# Fitting a minibinder to a ferredoxin-type domain

An arginine stands out on this site, its long, charged side chain sharing a loop with a leucine and an aspartate. The target is a 4Fe-4S ferredoxin-type domain-containing protein from Rhodospirillales, and the binder is an 83-residue helical miniprotein. Every structure and outcome here is a computer prediction, untested by experiment.

Target: MSGPLSRRALLTRRSAAPVALLDGAGEPVALLAHLNANCISVQGTACRLCGDPCEPRAIRFRPLLGGRALPEISAETCTGCGVCVSACPVGAMTLAPAQSA

Starting binder: PIERYYYLFIRYSSRELRRIYRRYRRRFRRRFVRIILRALRLGYSPKVAVLVFFSEMRWFLRRQGRRRDAREVTRIIRRMLRQ

The two are predicted to dock like this:
């Protein structure tokens, strides 16, 4: 890998990695896990697949009618590692900035 | 159509987990059928349905104090997700 002498490398963030979100200072934005409506528990049956692989224990499960267990993500505890995204078989977990609402 | 889901559960399960399933078969069969019916209505694959069922089985095992068995379910879930 060539060093930072290349202006082209700086424009591409010095790596072949995908473009990341940046804040106003040019630093990568911290990403957090967010639940969407694809969640199996939202759709009508209990599912806890995302909780166990979450090492920081940022995900708790709130009981809902019908025996469902809605995942709730603590923004304060979540590290943005993305393991819950990989653990969800239906795309109900996504990574996004905390202030993307 | 339920046979595909049950065969997939058997394929990934272990002898001990199948024994536990049989011990609590009224509870687990009811929950598995409910998951299958939702999967059929919502278009989820048999793999998704069986993954969800394993997560329910793991939760039950933890509530029973069967942590070793619950860890086995975690290994099964990881294997299924890699495939």
């Amino acid at each position: 890998m060539s060093g930072p002498l290349s202006r082209r490398a700086l424009l591409t963030r010095r790596s072949a990695a995908p473009v990341a979100l940046l804040d106003g200072a040019g630093e990568p934005v911290a990403l957090l896990a967010h639940l969407n409506a694809n969640c199996i528990s939202v759709q009508g049956t209990a599912c806890r697949l995302c909780g166990d692989p979450c090492e920081p224990r940022a995900i708790r499960f709130r009981p809902l009618l019908g025996g469902r267990a809605l995942p709730e993500i603590s923004a304060e505890t979540c590290t943005g590692c993305g393991v819950c995204v990989s653990a969800c078989p239906v795309g109900a977990m996504t990574l996004a900035p905390a202030q993307s609402a | 159509p339920i046979e595909r889901y049950y065969y997939l559960f058997i394929r990934y399960s272990s002898r001990e987990l199948r024994r536990i399933y049989r011990r609590y078969r009224r509870r687990f069969r009811r929950r598995f059928v409910r998951i299958i019916l939702r999967a059929l209505r919502l278009g989820y694959s048999p793999k998704v349905a069986v993954l969800v069922f394993f997560s329910e089985m793991r939760w039950f095992l933890r509530r029973q104090g069967r942590r070793r068995d619950a860890r086995e379910v975690t290994r099964i879930i990881r294997r299924m997700l890699r495939q």

The binder's fourth helix supplies most contacts: V48, L51 and V52 meet hydrophobic target residues, while S55, E56, R58, W59 and R62 face the loop bearing target R48, L49 and D52. Swaps are always in the binder, and each mutant is built on and compared with the running best, initially this design.

## I2P and I35T

Q: Is predicted binding diminished in the I2P/I35T mutant?

A: No, it is enhanced, and this becomes the running best. Loop position 2 has no lasting target contact before or after. In helix 3, I35 grazes target T45, whereas the smaller, polar threonine makes no consistent contact. The contacts leave the gain unexplained.

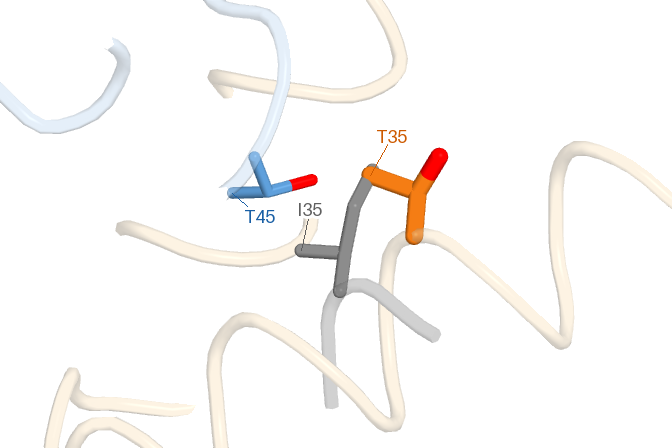
I35T near target T45, with the old side chain gray, the new one orange and target residues blue. Throughout, dashed lines are the polar contacts of just the one model drawn; the text goes by what most predictions agree on, which may be fewer bonds.

## L42F, L51A, V52F and L81K

Q: Does this mutant lose predicted affinity?

A: Yes, a great deal, and it cannot be placed reliably. Beforehand, L42 rests against target Q43 and G44, L51 against L49 and P89, V52 against I40 and C47, and L81 against A87. Added bulk, a cavity or the new charge could each spoil that fit.

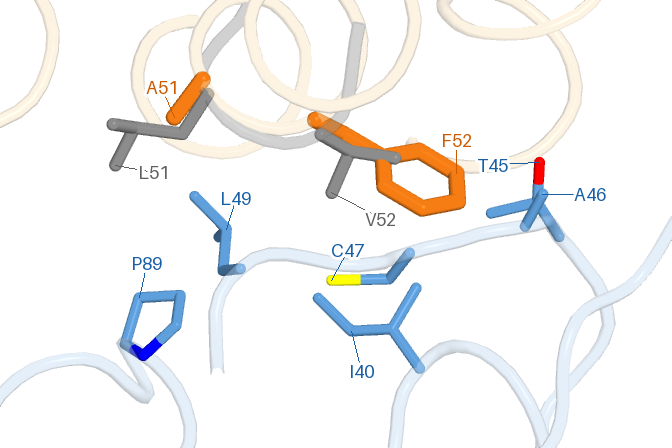
V52F and L51A overlaid on the earlier pose, near target I40, C47, L49 and P89.

## Y44F and S55A

Q: With Y44F and S55A, would the modelled complex be more or less stable?

A: Much less stable. Each swap removes a hydroxyl. In the binder's loop, F44 keeps tyrosine's contacts with target I40 and V90 and adds Q43. A55 still touches target L49 but loses serine's contact and hydrogen bond with the target's R48. That missing bond is a plausible cause, though Y44F may contribute.

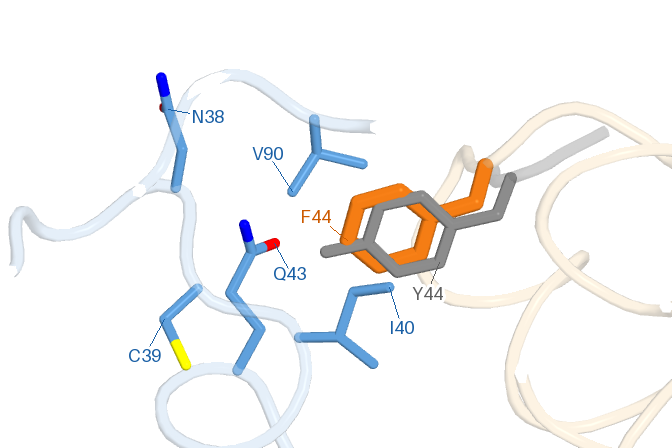
Y44F beside target I40, Q43 and V90.

## R58Y and L81A

Q: Is binding expected to diminish with R58Y and L81A?

A: Yes, sharply, and no dependable binding arrangement emerges. Neutral tyrosine cannot reproduce R58's salt bridge to target D52, and alanine shortens the helix 5 side chain that reaches target A87. Either could matter.

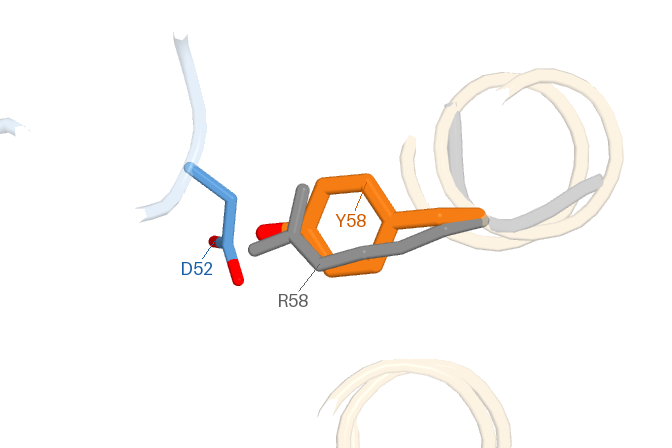
R58Y overlaid on the earlier pose, beside target D52.

## T35L and S55Q

Q: Does the T35L/S55Q mutant lose computed affinity?

A: Yes, heavily. L35 brushes target T45 and A46. Q55 preserves serine's hydrogen bond to the backbone of target R48 and also reaches C47. Binder Y44 gains a hydrogen bond to target N38 and binder V48 reaches V90, but binder L51 and V52 lose target L49 and C47, respectively. Perhaps the longer glutamine displaces its neighbours; retaining the bond is evidently insufficient here.

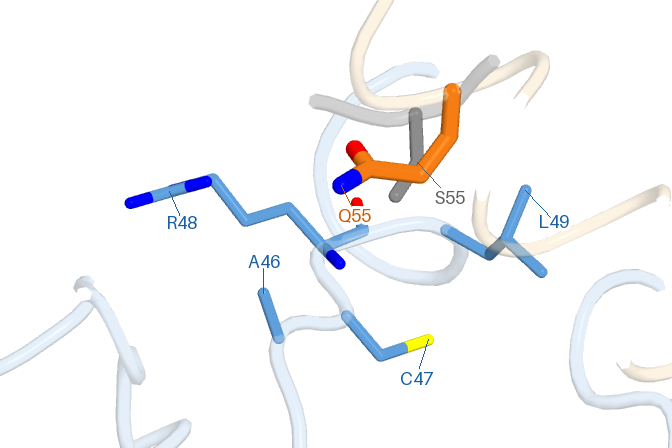
S55Q among target A46, C47, R48 and L49.

## L42F, V48M, L51E and I77V

Q: Would these swaps make the predicted complex more or less stable?

A: Far less stable, with its geometry uncertain. In the running best, L42 meets target Q43 and G44, V48 meets P89, L51 meets L49 and P89, and I77 meets L49. Glutamate's charge seems ill suited to that greasy patch, but the other swaps reshape the surface too.

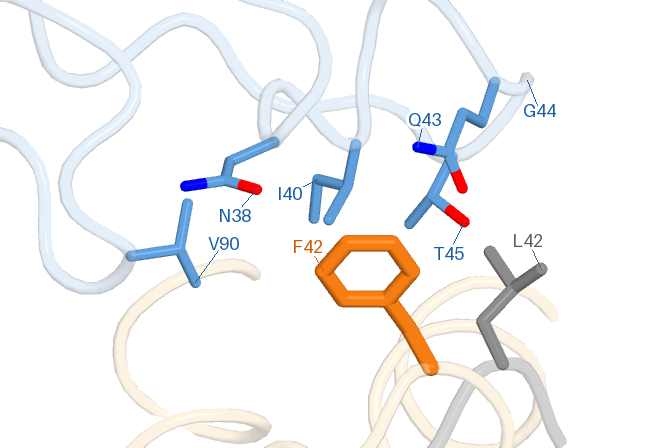
L42F near target I40, Q43, G44 and T45.

## L42F and L51W

Q: Is modelled binding diminished in the L42F/L51W mutant?

A: Yes, severely, and the model cannot settle on a placement. Aromatic rings replace the leucines facing target Q43 and G44, and L49 and P89. Both remain hydrophobic, which suggests a problem of size or shape.

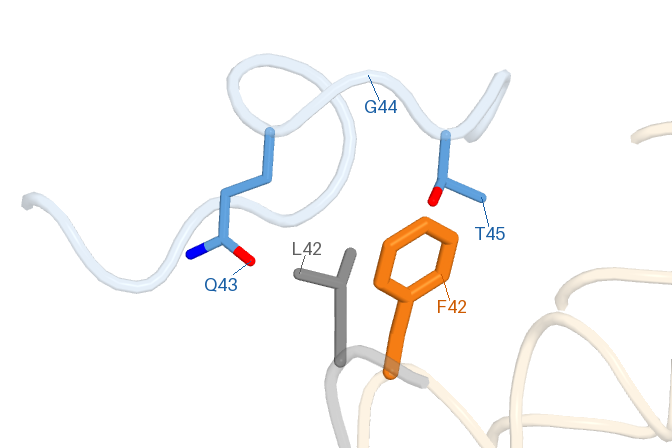
L42F beside target Q43, G44 and T45.

## W59Y and R67H

Q: Does predicted affinity fall with W59Y and R67H?

A: Yes, affinity is lost. Tyrosine lies against target R48 as tryptophan does, a common pairing of ring and arginine. Binder position 67, in helix 5, stays out of regular contact. Binder L51 loses target L49, but neither swap is clearly responsible.

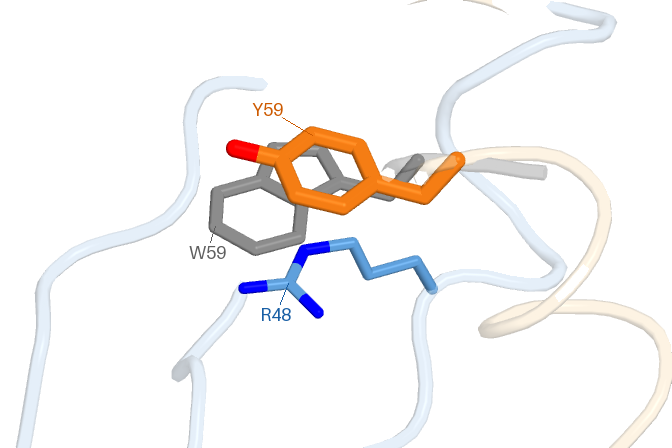
W59Y against target R48.

## Y44F, L51M, S55A and L81W

Q: Would this mutant form a more or less stable complex in the model?

A: A much less stable one, with no trustworthy orientation. The earlier hydroxyl removals return, again ruling out the serine's bond to target R48. Flexible methionine and bulky tryptophan also replace the leucines at target L49/P89 and A87, so blame cannot be apportioned.

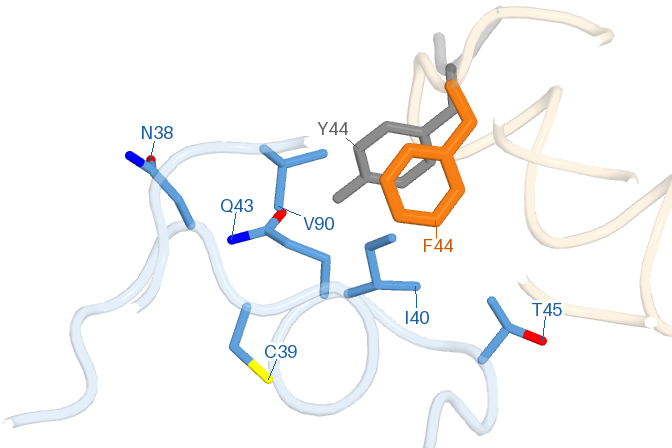
Y44F overlaid on the earlier pose, near target I40, Q43 and V90.

## Y24M and W59Y

Q: Is predicted binding diminished by Y24M and W59Y?

A: No, it is enhanced, and both join the running best. Loop position 24 never steadily engages the target, and Y59 again lies along target R48. Binder V48 gains target V90, while binder S55 stops nestling against target R48. Since W59Y also appears in a losing mutant, its effect seems to depend on its partner swap.

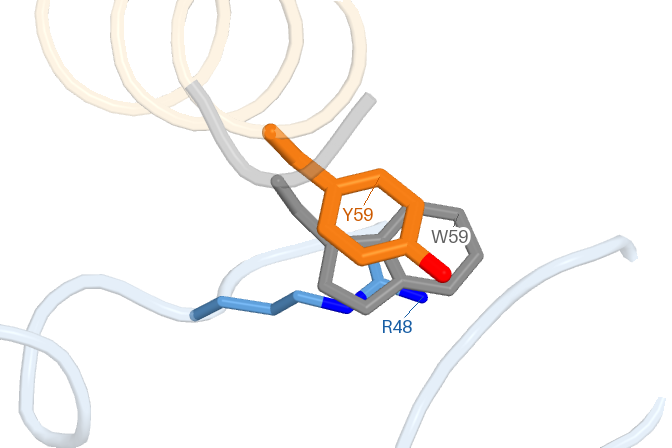
W59Y beside target R48.

## L51K and R58K

Q: Does the L51K/R58K mutant lose modelled affinity?

A: Yes, substantially. K58 retains the salt bridge to target D52, while K51 touches target L49 instead of leucine's P89. Binder R78 gains a hydrogen bond to the target D52 backbone, but binder R62 loses its salt bridge there, and binder V48 and V52 lose target V90 and I40. A charge at 51 may unsettle the hydrophobic patch.

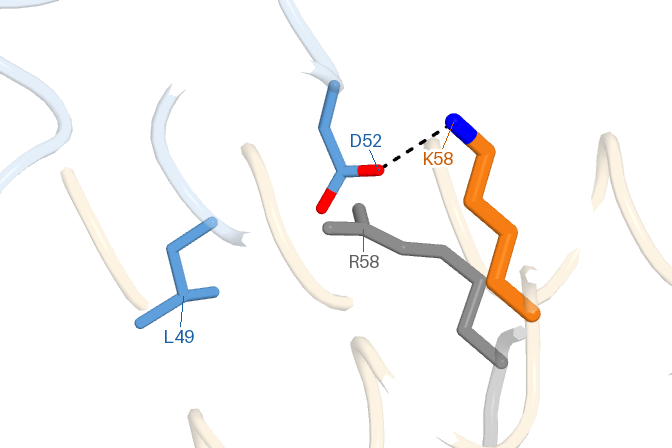
R58K near target L49 and D52.

## F32L, V48I, F60L and L81Q

Q: With these swaps, would the computed complex be more or less stable?

A: More stable, making this the running best. Positions 32 and 60, in helices 3 and 4, lack regular target contacts throughout. I48 keeps target P89 but gives up V90. Q81 trades leucine's nonpolar contact with target A87 for a hydrogen bond to its backbone.

That bond may help, though no swap is isolated. The gain comes despite binder L51, E56 and I77 losing their close fit with target P89, A46 and L49, respectively, and binder R31 approaching the like-charged target R48.

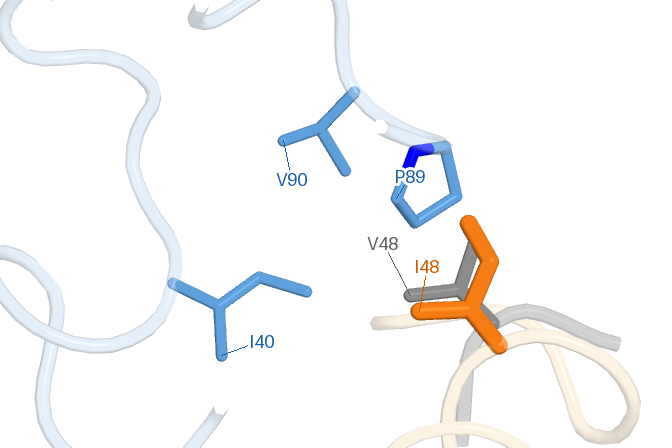
V48I near target I40, P89 and V90.

## R4Q and S13A

Q: Is binding predicted to diminish with R4Q and S13A?

A: No, it is about the same, and the running best stands. Removing a charge in helix 1 and a loop hydroxyl changes little, probably because neither position engages the target.

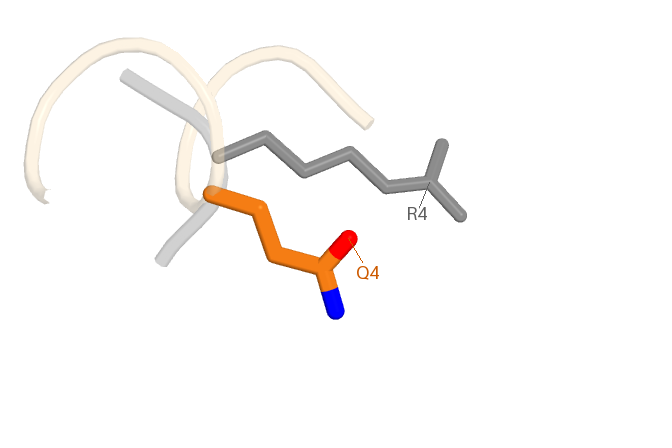
R4Q, with no target residue near enough to draw.

## L51I, E56Y, R58Y and I77L

Q: Does this mutant lose expected affinity?

A: Yes, by a wide margin, and its position on the target is unresolved. The tyrosines remove the charges behind E56's salt bridge to target R48 and R58's to target D52. That seems the likelier cause, although the swaps at 51 and 77 also alter branching beside target L49.

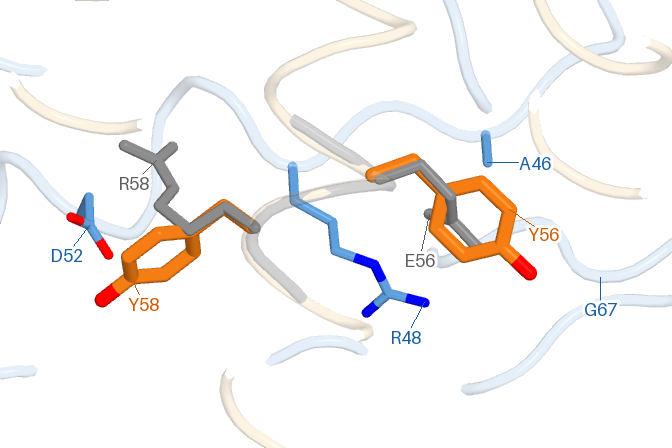
E56Y and R58Y overlaid on the earlier pose, near target R48 and D52.

## I36F and I76L

Q: Would I36F and I76L leave the modelled complex more or less stable?

A: About equally stable, and neither is kept. These positions in helices 3 and 5 stay hydrophobic and form no persistent target contacts. Binder S55 loses a hydrogen bond to the target L49 backbone, at no apparent cost.

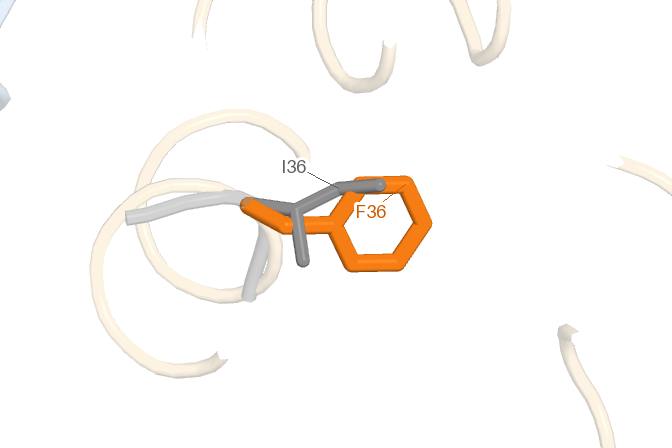
I36F, with no target residue within drawing range.

## R31W and V52W

Q: Is computed binding diminished in the R31W/V52W mutant?

A: Yes, greatly, with no credible docking. R31W removes a positive charge near target R48, which might seem helpful. But V52 fits against target I40 and C47, where tryptophan may be too large, as phenylalanine may have been earlier.

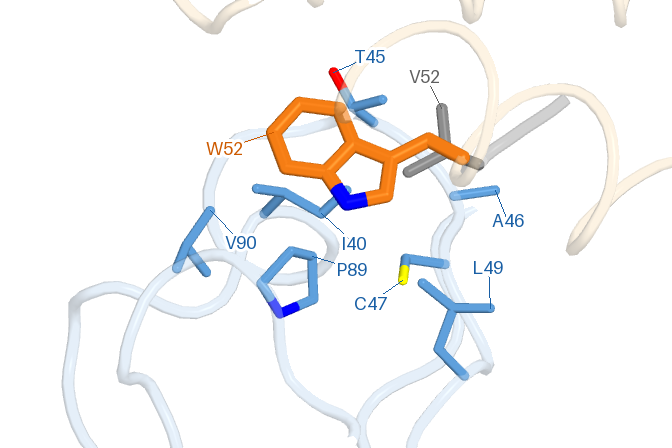
V52W among target I40, C47, L49 and P89.

## What this target wants

The best design carries I2P, Y24M, F32L, I35T, V48I, W59Y, F60L and L81Q. It is predicted to bind far better than the start, with a confidently modelled interface.

Final binder: PPERYYYLFIRYSSRELRRIYRRMRRRFRRRLVRTILRALRLGYSPKIAVLVFFSEMRYLLRRQGRRRDAREVTRIIRRMQRQ

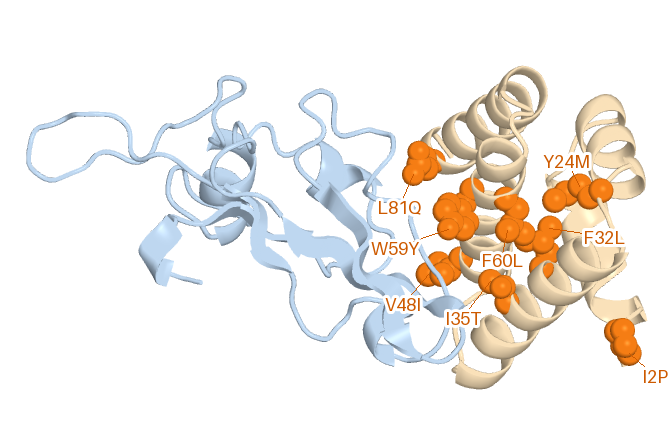
The final complex, with the target pale blue, the binder pale orange and changed side chains as orange spheres.

The predictions favor modest aliphatic side chains at binder 42, 48, 51 and 52, facing target G44/T45, P89, L49 and I40/C47, with binder Y44 covering target I40 and V90.

Along the charged loop, they favor a small hydrogen bonder, S55, at the target's R48 and L49 backbone. Binder E56 and an aromatic ring at 59 meet target R48, while binder R58 and R62 pair with target D52. At the edge, binder Q81 bonds to the target A87 backbone.

They disfavor mutants with aromatic bulk at binder 42 or 52, any tested replacement of L51 or S55, or neutralized salt bridges. Because swaps always come in groups, these preferences for individual positions remain inferences.